# Substitutions in a minibinder against a gammaproteobacterial lysozyme

A tryptophan in a loop marked the site on the target, a lysozyme from Gammaproteobacteria. The starting binder, a helical protein of 74 residues, faced this site with helices 1, 2 and 4. All structures and outcomes were computed rather than measured.

Target sequence: MSHAKKISNDFAPGPELYVRVRQGFVGQDSSLNRWCIENGVNRHSAMSCLKGVWNGPKGRALRQKIIEASGISN

Starting binder: MSFYERFLKKLEEVGLAEYAVEGFEPLMDSVEDGASKAQMFEAAKKYLKGDEEKGKKIFEAFIEAYEESDAEEQ

Each variant carried substitutions in the template, meaning the best binder design up to that point.

## 1. F3→R, D33→S, Y66→F

With F3→R, D33→S and Y66→F, computed binding went down. In the template, binder F3 and Y66 lay against target H44, Y66 hydrogen-bonded to target N42, and D33 formed a salt bridge with target K58. The variant had no reliable pose, so losing those polar links was only a possible cause.

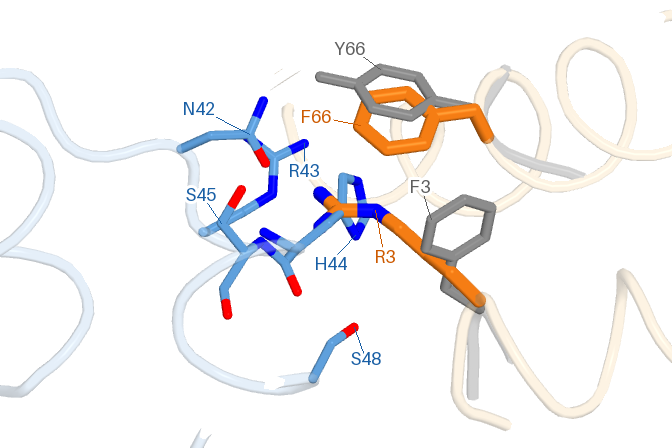
F3→R and Y66→F overlaid on the template pose near target N42 and H44, with old side chains gray, new ones orange and target residues blue. Each close-up shows one of several predicted models, with close polar atoms joined by dashes; some don't hold up in repeat predictions, and the text doesn't count them.

## 2. E25→Q, E32→D, S69→R

Combining E25→Q, E32→D and S69→R sent computed binding far down. Binder E25 and S69 had only grazed the target, whereas E32 had hydrogen-bonded to target S45 and rested on W54. A shorter aspartate may have fallen short of both, but the variant could not be placed with confidence.

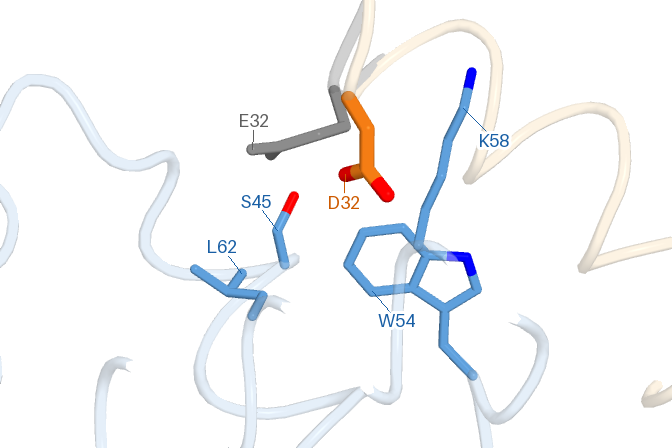
E32→D overlaid on the template pose beside target S45 and W54.

## 3. D70→L

D70→L alone lowered computed binding. This helix 4 aspartate had made a salt bridge to target R43 and a hydrogen bond to target H44. Leucine could supply neither, a likely explanation, although its own position was uncertain.

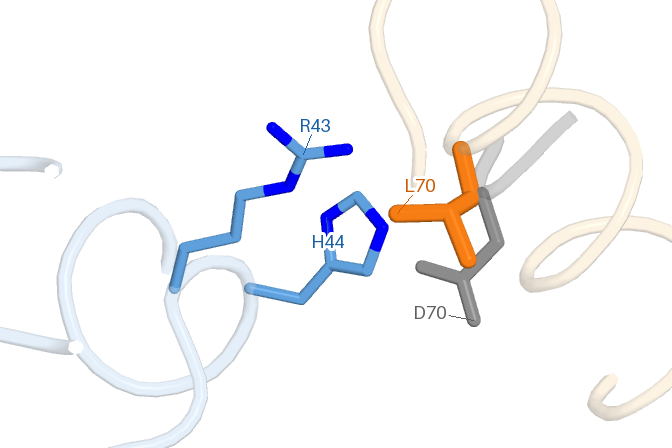
D70→L beside target R43 and H44.

## 4. F24→V, D29→E, D70→H

Computed binding fell with F24→V, D29→E and D70→H. Binder F24 had covered target S48, V53 and W54, and binder D29 had hydrogen-bonded to that tryptophan. No dependable pose emerged, and a lost ring, a lengthened acid or the missing charge at position 70 could each have contributed.

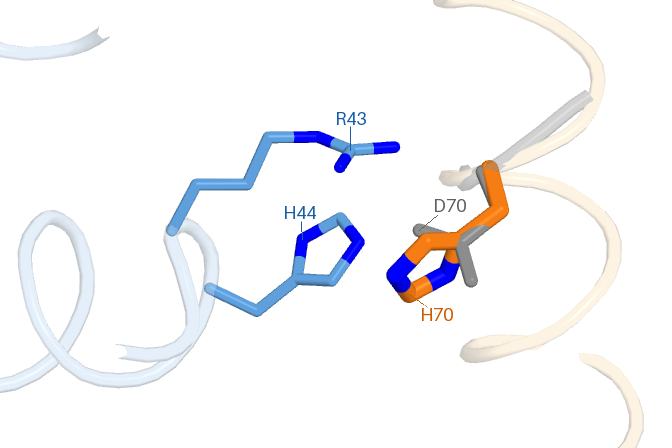
D70→H overlaid on the template pose near target R43 and H44.

## 5. E25→D, E32→F, Y66→L

With E25→D, E32→F and Y66→L, computed binding went up sharply. On helix 2, D25 gained a hydrogen bond to the backbone of target G56. F32 gave up the glutamate's hydrogen bond but packed against target S45, W54 and L62, suggesting that this partly nonpolar patch suited a ring.

Binder L66 lost the bond to target N42 while staying against target H44, which binder M28 now also reached. The individual contributions could not be separated, and all three substitutions entered the template.

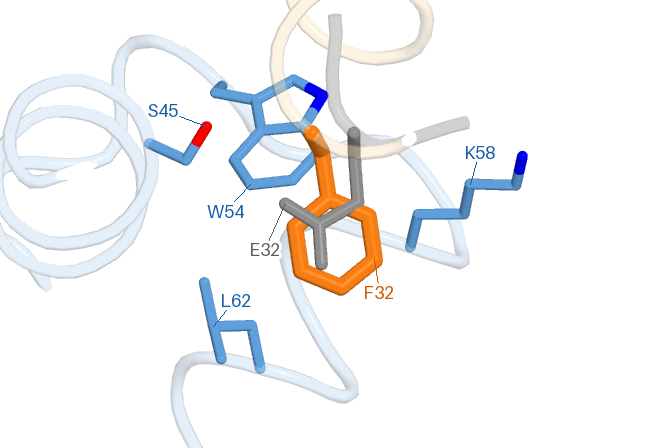
E32→F among target S45, W54, K58 and L62.

## 6. F3→Y

F3→Y brought a large drop in computed binding. In this template, the helix 1 phenylalanine only brushed target H44 and S48. Tyrosine did likewise and also grazed target M47. Such faint contacts did not explain the loss.

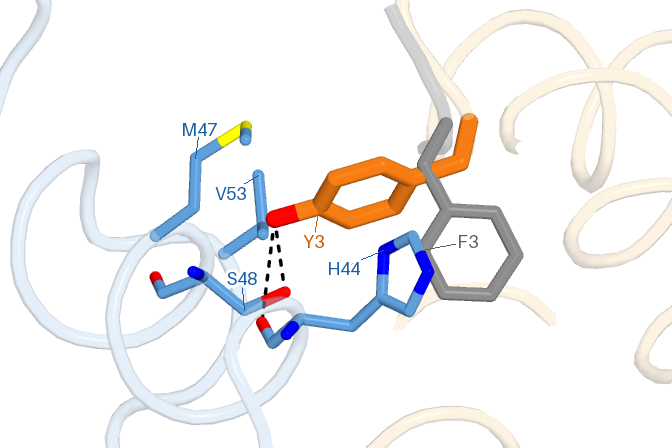
F3→Y near target H44, M47 and S48.

## 7. F32→N

Computed binding went down with F32→N. Asparagine still met target S45 and W54 but no longer reached L62. This isolated change suggested that a large nonpolar side chain helped by extending across to the target leucine.

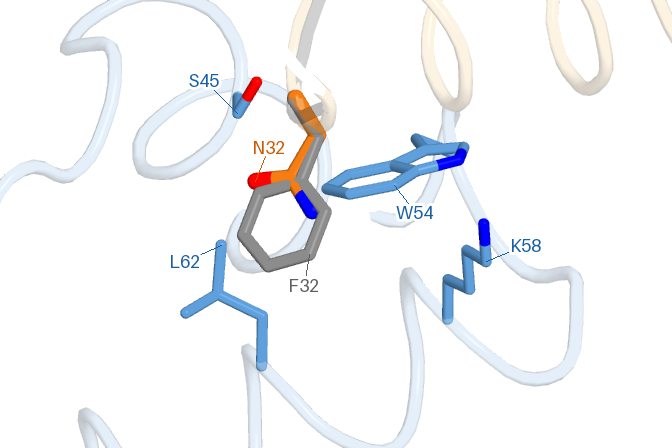
F32→N beside target S45, W54 and L62.

## 8. D33→E

D33→E left computed binding essentially unchanged, and the template kept its aspartate. Both acids formed a salt bridge with target K58, whose flexible side chain presumably accommodated the extra methylene.

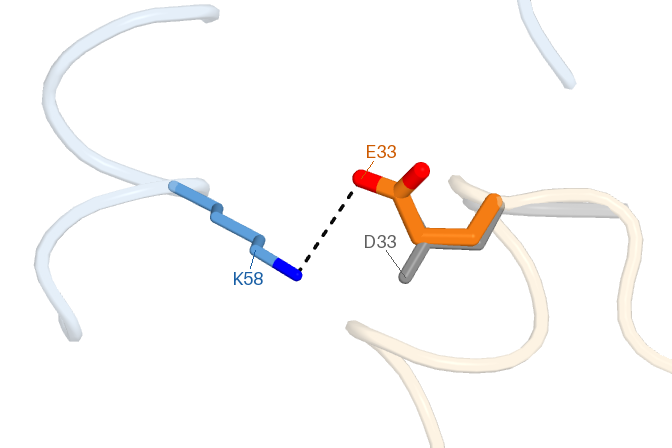
D33→E opposite target K58.

## 9. Y4→F, F32→M, D70→E

Together, Y4→F, F32→M and D70→E drove computed binding steeply down. Binder F4 stayed on target V53, while M32 kept target W54 and L62 but lost S45. E70 lost the aspartate's polar bonds to target R43 and H44, suggesting that charge alone was insufficient there.

Binder M28 also left target H44. New hydrogen bonds, from binder D25 to target W54 and binder E73 to target H44, evidently did not compensate.

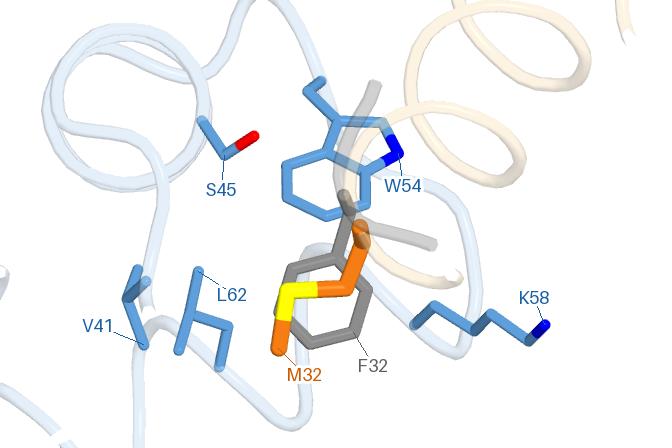
F32→M near target S45, W54 and L62.

## 10. D33→S, D70→E, E73→H

A large fall in computed binding followed D33→S, D70→E and E73→H. Binder D33 and D70 had paired with target K58 and R43, respectively, while E73 had only skimmed that arginine. Disturbing both salt bridges was a plausible cause, though the pose was too uncertain to show it.

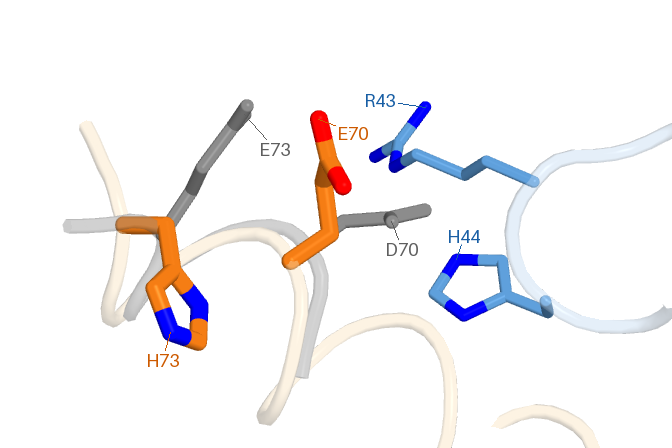
D70→E and E73→H overlaid on the template pose near target R43 and H44.

## 11. Y4→F, F24→L, L66→N

The variant with Y4→F, F24→L and L66→N had much lower computed binding. Unlike F24, L24 held no stable contact, and in a shifted pose binder F4 covered target S48, V53 and W54 instead.

Binder N66 hydrogen-bonded to target N42, and D25 gained contacts with target W54 and N55. However, binder M28, V31 and F32 lost their packing against target H44, N42 and S45, respectively. The ring at position 24 may have helped seat helix 2.

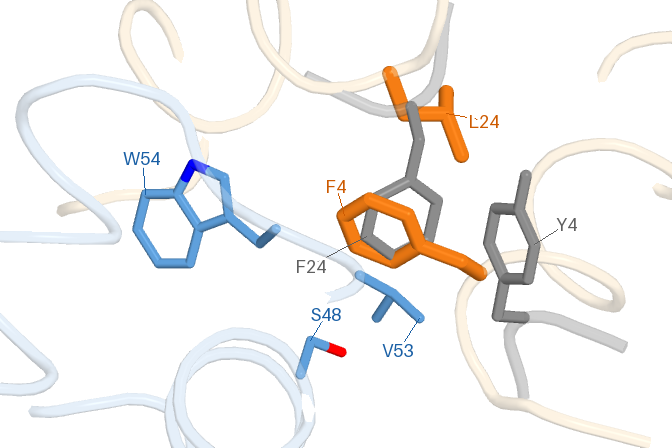
Y4→F and F24→L beside target S48, V53 and W54.

## 12. F3→L

F3→L raised computed binding and was carried forward. Leucine settled against target H44, which phenylalanine had only brushed in the template. Its smaller, branched side chain apparently fitted better in this setting.

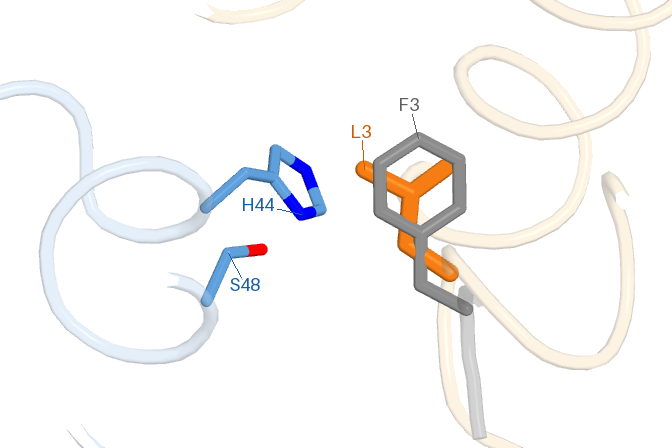
F3→L near target H44 and S48.

## 13. L3→I, D25→H, D70→A

Computed binding dropped sharply with L3→I, D25→H and D70→A. Alanine could not reproduce the bonds from D70 to target R43 and H44, and the other changes put packing on target H44 and the bond to target G56 at risk. Without a trustworthy pose, the cause remained open.

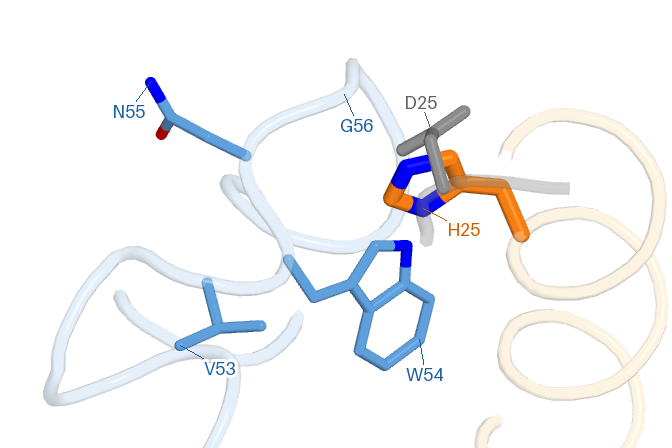
D25→H beside target W54, N55 and G56.

## 14. D25→L, F32→Y, S69→P

D25→L, F32→Y and S69→P took computed binding far down. Leucine had no side-chain group to bond with target G56, tyrosine added a hydroxyl to a well-packed ring, and proline might have distorted helix 4. These remained conjectures because no reliable placement was found.

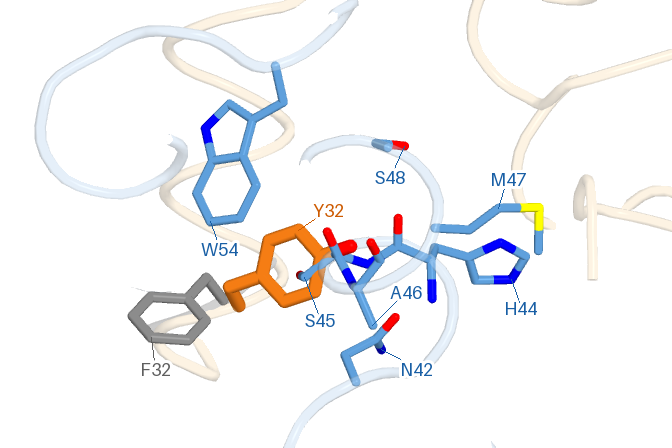
F32→Y overlaid on the template pose, with target H44, S45 and W54.

## 15. D25→E

Computed binding held about level with D25→E, so the template retained D25. Either acid hydrogen-bonded to the backbone of target G56. Side-chain length seemed to matter little here, suggesting that E25→D had not been the main source of the gain in variant 5.

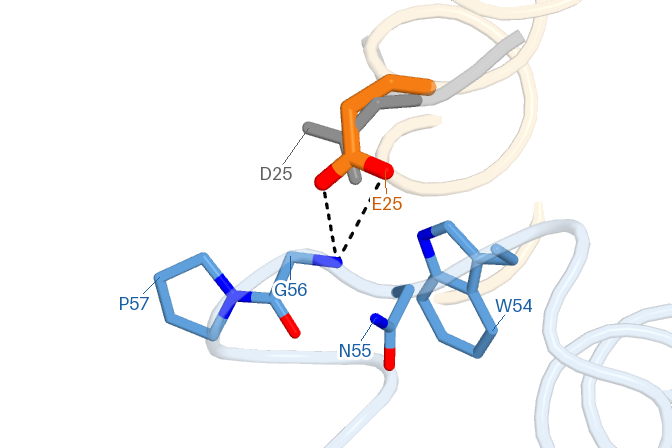
D25→E near target N55, G56 and P57.

## 16. L3→F, P26→V, L66→Y

With L3→F, P26→V and L66→Y, computed binding went up, and the variant became the template. Binder Y66 regained its hydrogen bond to target N42 while remaining against H44. Binder F3 now also packed against that histidine, and position 26 made no lasting target contact before or after. The restored bond was a plausible contributor, but its effect was not isolated.

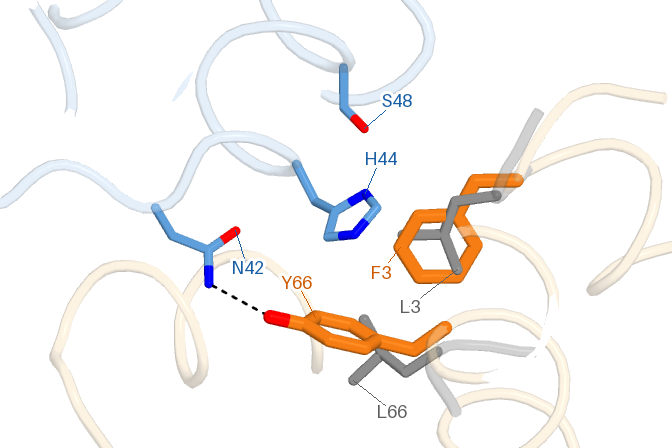
L3→F and L66→Y near target N42, H44 and S48.

## 17. Y4→F, M28→F, F32→I

Y4→F, M28→F and F32→I greatly reduced computed binding. Binder Y4 had rested on target V53, M28 had spanned target H44, S45 and W54, and F32 had covered target S45, W54, K58 and L62. A rigid ring at 28 and a shorter, branched residue at 32 may have spoiled this fit, although the new pose was unresolved.

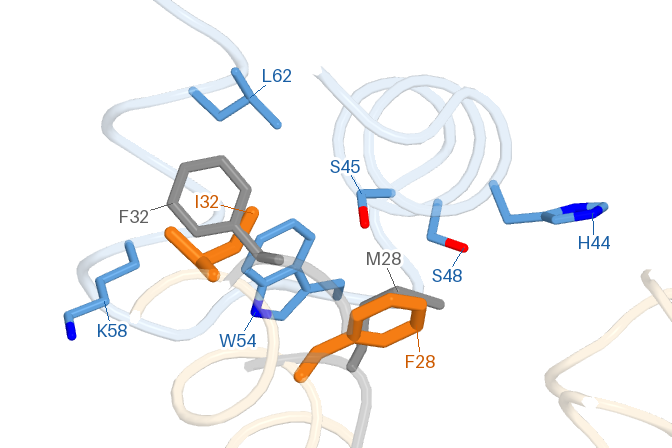
M28→F and F32→I among target H44, S45, W54 and L62.

## 18. Y66→V

Computed binding went far down with Y66→V. Valine lost the bond to target N42 and scarcely reached H44. Elsewhere, binder D25 moved its hydrogen bond from the backbone of target G56 to that of N55 and gained packing on W54. Leucine at 66 had also lacked the N42 bond yet featured in an improved variant, so the lost H44 packing probably mattered too.

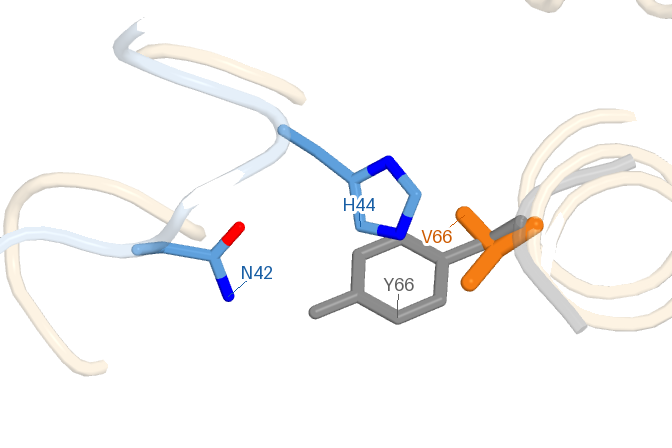
Y66→V beside target N42 and H44.

## The resulting design

Variant 16 was the best overall, with a confidently predicted interface and computed binding far above that of the start. Its net substitutions were E25→D, P26→V and E32→F.

Final binder: MSFYERFLKKLEEVGLAEYAVEGFDVLMDSVFDGASKAQMFEAAKKYLKGDEEKGKKIFEAFIEAYEESDAEEQ

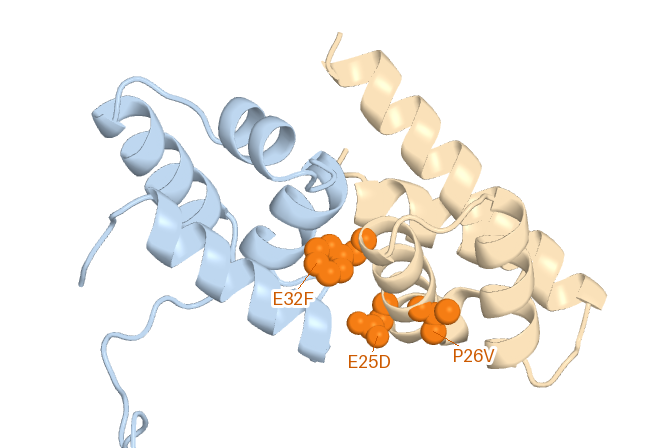
The final complex, with the target pale blue, the binder pale orange and side chains differing from the start as orange spheres.

## What the predictions favored

The predictions favored nonpolar packing from helix 2 around target W54, supplied by binder F24, M28 and F32. The evidence was clearest at position 32, where phenylalanine reached target L62 and outperformed asparagine. Binder Y4 covered neighboring target V53.

Around target H44, the favored residue at binder position 66 was tyrosine, long enough to pack there and able to bond with target N42. Position 3 accepted leucine or phenylalanine, depending on context.

Acids completed the interface. Aspartate or glutamate served at binder positions 25 and 33, facing target G56 and K58, while binder D29 bonded to target W54 and E73 paired with target R43. Position 70 appeared to need aspartate for target R43 and H44, since every variant replacing it fared worse, though only leucine was tested alone.

The clearest choices to avoid were tyrosine at 3, asparagine at 32, valine at 66 and leucine at 70. Shrinking F24 or removing the Y4 hydroxyl also accompanied lower predicted binding, but these were tested only alongside other substitutions.